The target was a haloacid dehalogenase superfamily protein from Eubacterium (subfamily IA, variant 3, with DD or ED in its third motif).

Target sequence: MRNFKGAIFDLDGTLLDSMWIWDQIDIDFLAKRGFEVPEDYQRSIATMNSHETAVYTIKRFGLDEEPEELVREWLDMAKDAYANRLELKEGAYDYVRSLYEEGIRMSVATASDLELVLPALKRTGLFSMLDHVITVREVSRGKGFPDIYLESAARLGLDPGDCVVYEDILEGICAAKTGGFRTVAIREDCNSSSWEQIRKKADRSITSFRELISEGVTITI

Starting binder, a 94-residue helical minibinder: SELAEMVRELLERLARESEDAAQQLREFLRSFMRFRRAASGESSSSSGSDDDQEERDLEELSELSPEEREEFQRAFRRFMRQLRFAQALRELSQ

The site ran from target W22, T47 and L75 across acidic D168 to L170 and the stretch around S193. Binder helix 4 made most of the contacts, flanked by helices 1 and 2. All structures and binding effects here were computed, not measured, and could be mistaken.

## Design 1: E71→K, Q82→N

In the starting binder, the first lead, E71 grazed target L170, S194 and Q197, while Q82 brushed target A111 and S112. The variant's predicted affinity was similar, so the lead stayed.

K71 packed against target S194 and hydrogen-bonded to Q197, while N82 remained marginal. Losses elsewhere, including binder R81's salt bridge to target D23, may have offset that gain.

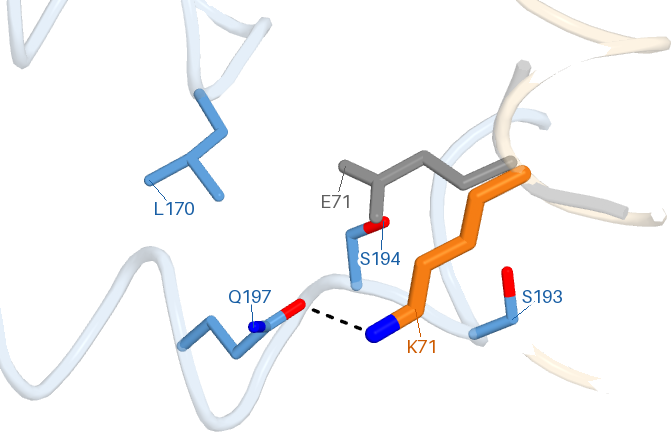
E71→K beside target L170, S193, S194 and Q197, with the old side chain gray, the new one orange and target residues blue. Only one of the repeated predictions is pictured each time, with dashes for its possible hydrogen bonds; some don't hold up in repeat predictions, and the text doesn't count them.

## Design 2: E71→M, R74→Q

Loosely engaged E71 was edited along with R74, which hydrogen-bonded to target S193 and the C190 backbone. Binding was predicted to be enhanced, and this became the current lead.

M71 rested against target S193, S194 and Q197. Q74 packed on target N191 and S193 and hydrogen-bonded to the backbones and side chains of S192 and S193. An amide both donates and accepts hydrogen bonds, which plausibly suited these serines, though neither edit was tested alone.

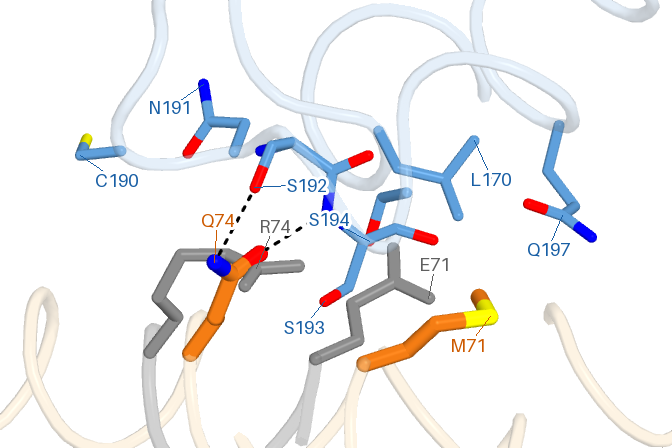
R74→Q and E71→M near target C190 to S194 and Q197.

## Design 3: F76→L, R81→Y

Binder F76 lay against target T47, and R81 packed on target W22 while forming a salt bridge with D23. The edits were likely detrimental to predicted binding and were dropped.

L76 had no stable target contact. Y81 kept the W22 packing but, being neutral, lost the salt bridge. Either loss could have contributed.

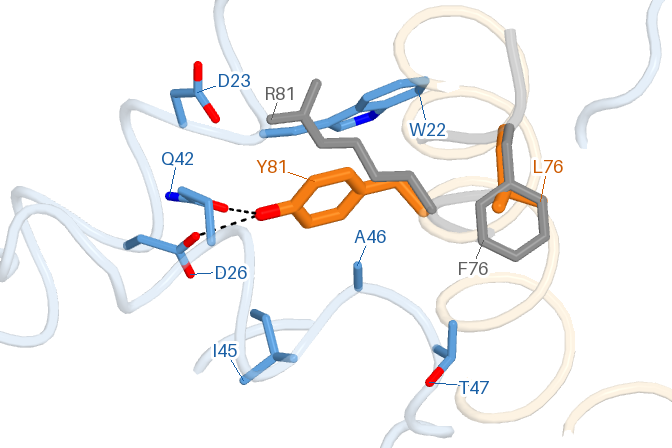
R81→Y and F76→L with target W22, D23 and T47.

## Design 4: F28→M, R78→V

F28 only skimmed target E171. Binder R78 formed a salt bridge with target D168, hydrogen-bonded to N191 and the D12 backbone, and packed on M19 and I169. Predicted affinity fell below the current lead's, so both edits were discarded.

M28 made no lasting contact, and V78 just reached target M19. Removing a long cation from an acidic pocket was the likelier cause.

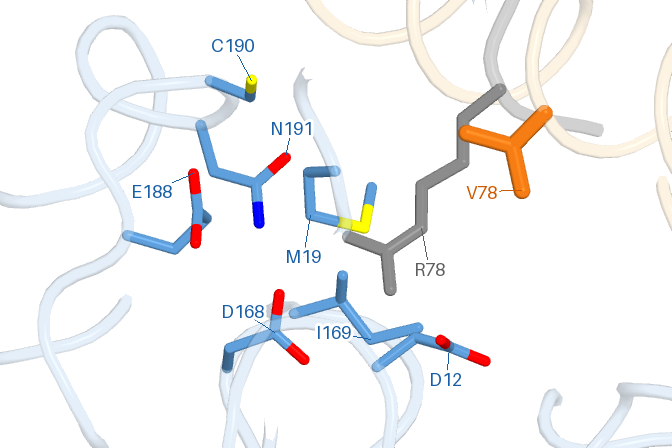
R78→V among target D12, M19, D168, I169 and N191.

## Design 5: L10→F, L89→V

Binder L10 sat on target T47, and L89 on target L75 and D113. Modelled binding was essentially unaffected, and the lead stood.

F10 added packing on target M48, whereas the shorter V89 only grazed its neighbours. The effects may have cancelled, or both been small.

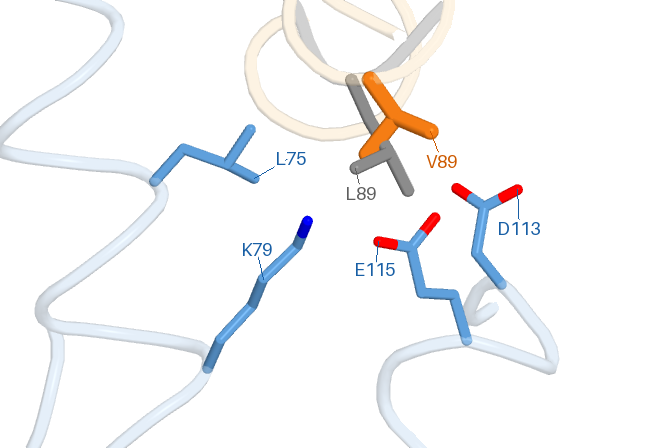
L89→V near target L75, D113 and E115.

## Design 6: R13→Q, R81→W

R13 hydrogen-bonded to the target T47 backbone and formed a salt bridge with E52, while R81 engaged target W22 and D23. The edits were expected to harm binding and were not kept.

Q13 retained only a hydrogen bond to target E52, and W81 only the W22 packing. Both salt bridges were gone. As in design 3, an aromatic ring seemed an incomplete substitute for R81, although the companion edit again blurred the cause.

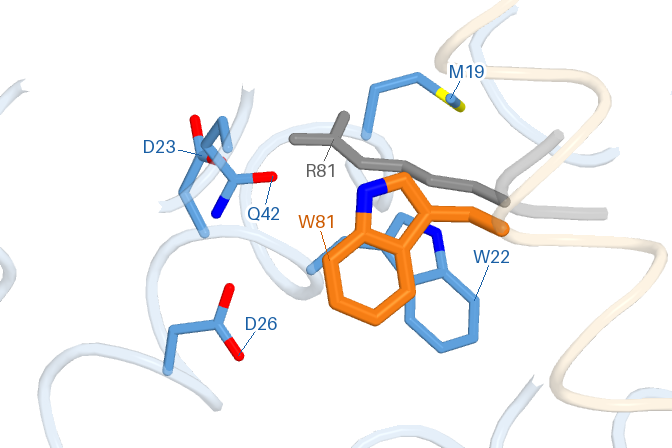
R81→W beside target W22 and D23.

## Design 7: F35→W, A86→S

Binder F35 packed on target L170, C174 and Q197, and A86 sat at the edge of contact with target D113. Predicted affinity was higher, making this the current lead.

W35 covered the same patch with a larger ring, and the S86 hydroxyl hydrogen-bonded to target D113. Binder R84 also gained a backbone hydrogen bond to target S50. Fuller packing and new polar bonds could both have helped.

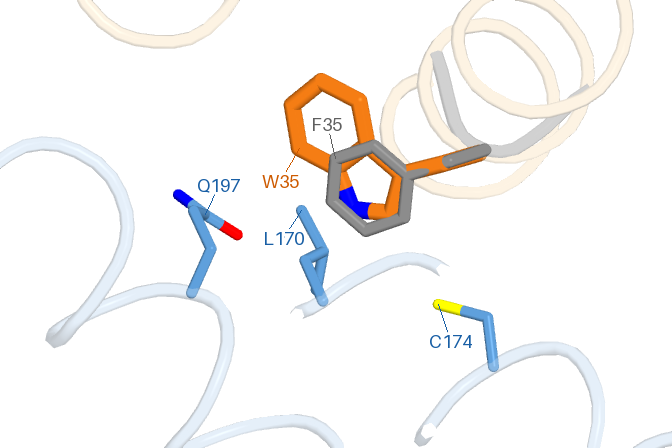
F35→W against target L170, C174 and Q197.

## Design 8: E27→D, L92→A

E27 packed on target R141 and F145 and hydrogen-bonded to the G142 backbone, while L92 lay on target V71, R72 and L75. Computed binding hardly changed, and the lead was retained.

D27 kept only F145, and A92 scarcely reached the target. The lost contacts apparently contributed little.

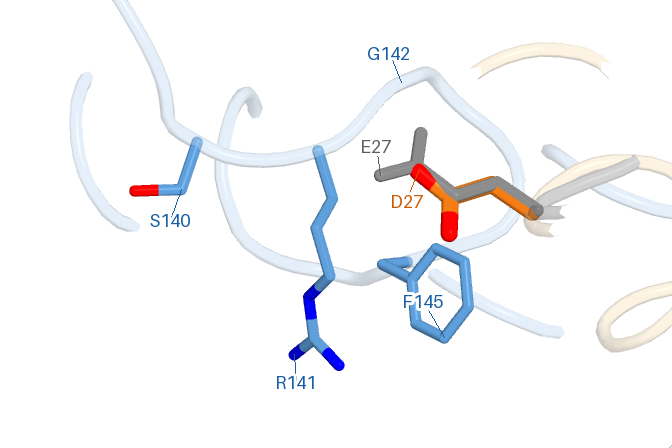
E27→D beside target R141, G142 and F145.

## Design 9: L10→V, F85→M

Binder L10 touched target T47, and F85 nestled among target W22, L75, A78 and L116. The pair was predicted to be neutral and was not adopted.

V10 still met T47, while M85 kept W22 and A78. A flexible hydrophobe may have sufficed there, or new hydrogen bonds, such as binder Q82 to target S112, may have compensated.

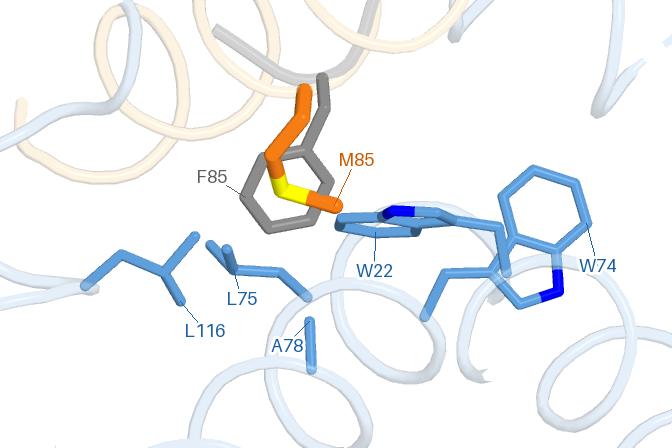
F85→M among target W22, L75, A78 and L116.

## Design 10: E19→A, S31→A

Binder E19 had no consistent target contact, and S31 packed against target G144. Predicted affinity was comparable, leaving the lead in place.

A19 stayed out of contact and A31 still met G144, suggesting that the hydroxyl was dispensable.

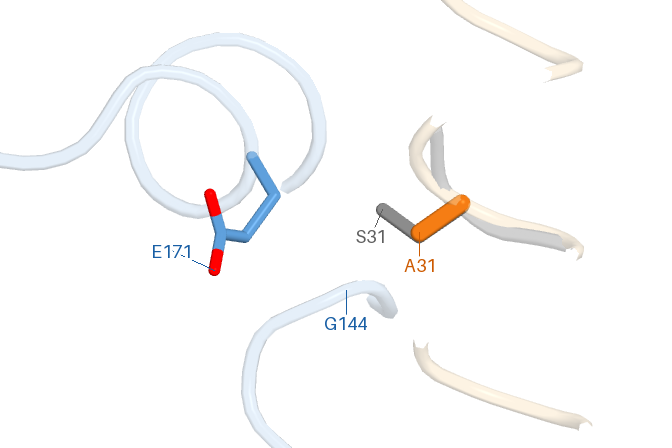
S31→A near target G144 and E171.

## Design 11: L10→V, E27→D

Here the edits fell on L10, against target T47, and E27, on the target's R141 to F145 loop. Binding was predicted to be unaffected, and neither was kept.

V10 held T47 and D27 held only F145. Binder R77 also lost its salt bridge to target D23, so not every charge pair appeared essential.

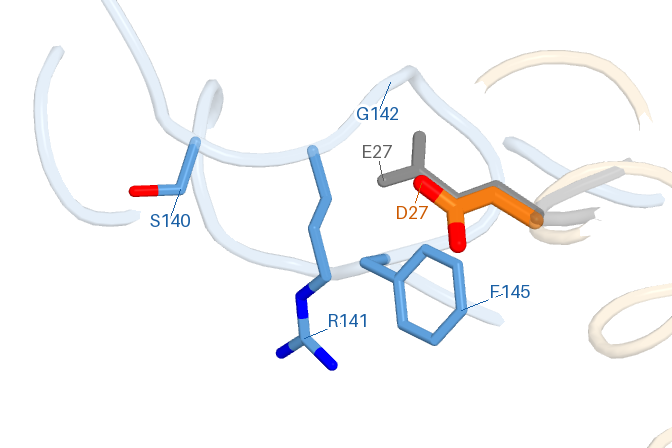
E27→D with target S140, R141, G142 and F145.

## Design 12: F28→E, R84→E

F28 lay at the fringe of target E171. R84 hydrogen-bonded to the target I45 and M48 backbones and packed on N49 and S50. The edits were predicted to weaken binding and were dropped.

E28 put negative charge beside target E171. E84 kept its N49 packing and backbone bond to S50, but a carboxylate cannot donate hydrogen bonds to backbone carbonyls. Repulsion and lost bonds may both have mattered.

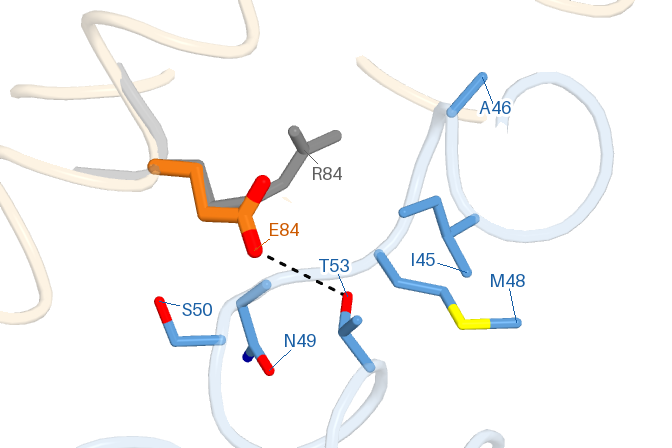
R84→E beside target I45, M48, N49 and S50.

## Design 13: D20→E, F85→M

Binder D20 made no regular target contact, while F85 occupied the hydrophobic patch around target W22 and L75. Expected affinity was about level with the current lead, which stayed.

E20 remained unengaged and M85 packed only on W22. The contacts did not explain why so much packing could go without a clear cost.

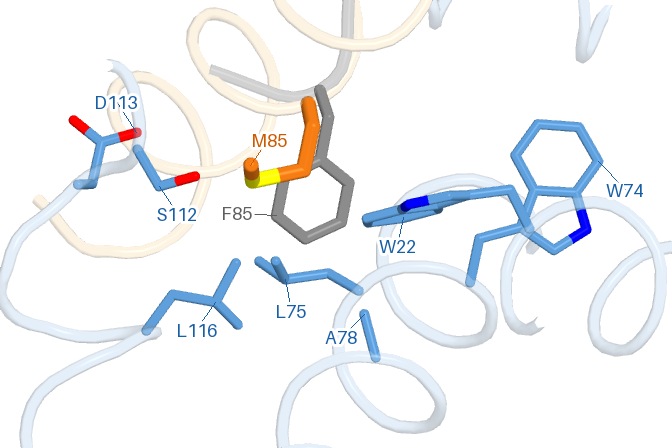
F85→M near target W22, L75, A78 and L116.

## Design 14: E27→D, S93→A

E27 contacted target R141, G142 and F145, and S93 hydrogen-bonded to target E115. Modelled binding was much the same, so the lead carried on.

D27 again kept only F145, and A93 lost contact. The bond at the binder's tip, probably exposed to water, seemed to add little.

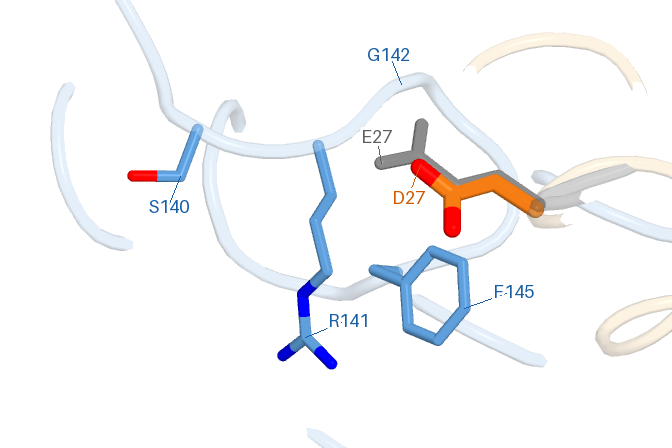
E27→D at the target loop bearing R141, G142 and F145.

## Design 15: R13→K, E27→D

R13 engaged target E52 and the T47 backbone, and E27 the loop around target G142. The edits were likely neutral for predicted binding and were not carried forward.

K13 preserved both the salt bridge and the backbone hydrogen bond, suggesting that either cation could serve. D27 behaved as before.

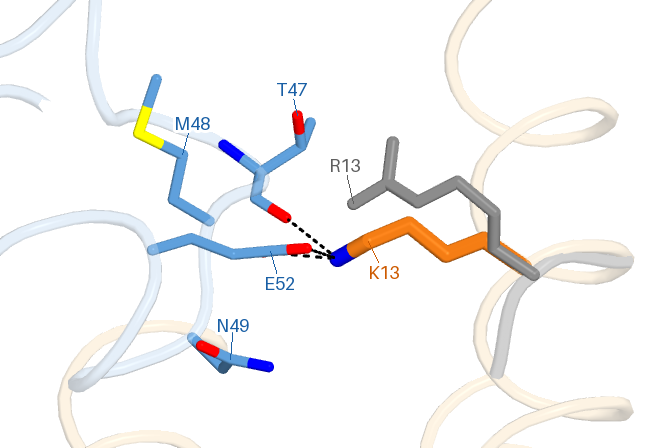
R13→K with target T47 and E52.

## Design 16: Q74→L, A75→R

Q74 hydrogen-bonded to target S192 and S193, while binder A75 barely reached target E171. Predicted affinity was lower, and the lead held.

L74 lost those bonds. R75 gained a salt bridge to target E171 and packed on I169, but binder R78 lost its contacts with target I169 and N191. The new charge pair apparently could not repay these losses.

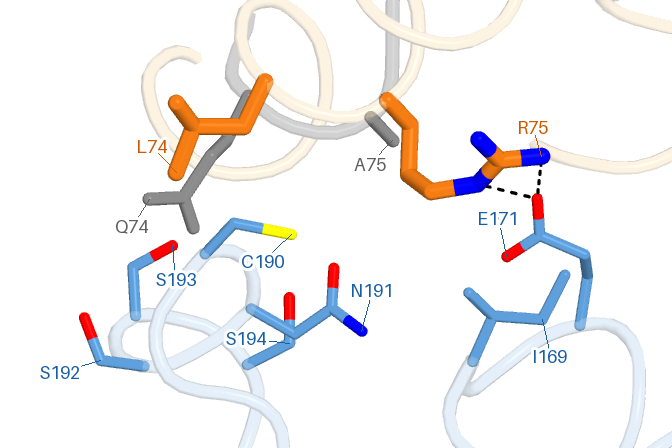
Q74→L and A75→R near target I169, E171, S192 and S193.

## What the target wants

The best overall was design 7, carrying E71→M, R74→Q, F35→W and A86→S. Its predicted binding was far better than the starting binder's, with a confidently modelled interface.

Final sequence: SELAEMVRELLERLARESEDAAQQLREFLRSFMRWRRAASGESSSSSGSDDDQEERDLEELSELSPEEREMFQQAFRRFMRQLRFSQALRELSQ

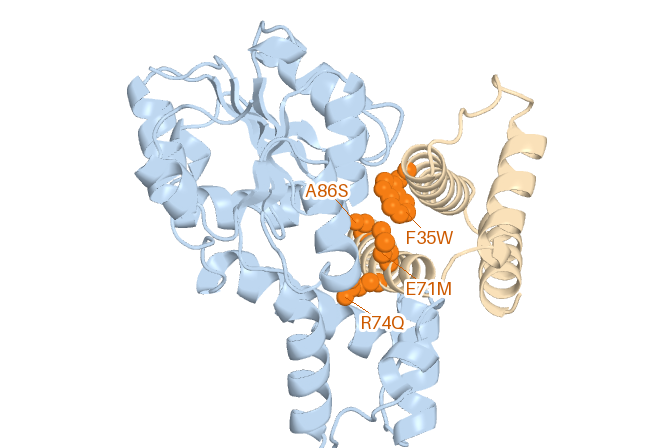
The final complex, with the target pale blue, the binder pale orange and side chains differing from the start as orange spheres.

The predictions favored long cations at binder positions 78 and 81, facing target D168 and D23, arginine at 84 for the target backbone around M48, and arginine or lysine at 13 for target E52. They also favored glutamine at 74 for target S192 and S193, methionine beside it at 71, tryptophan at 35 over target L170, and serine at 86 for target D113. Because edits came in pairs, these individual preferences remain inferences.

Binder position 85 accepted phenylalanine or methionine, position 10 took varied hydrophobes, and 27, 31, 89, 92 and 93 tolerated smaller side chains. The predictions argued against neutralizing or reversing the central arginines, placing an acid beside target E171, or replacing the amide at binder position 74 with a hydrophobe.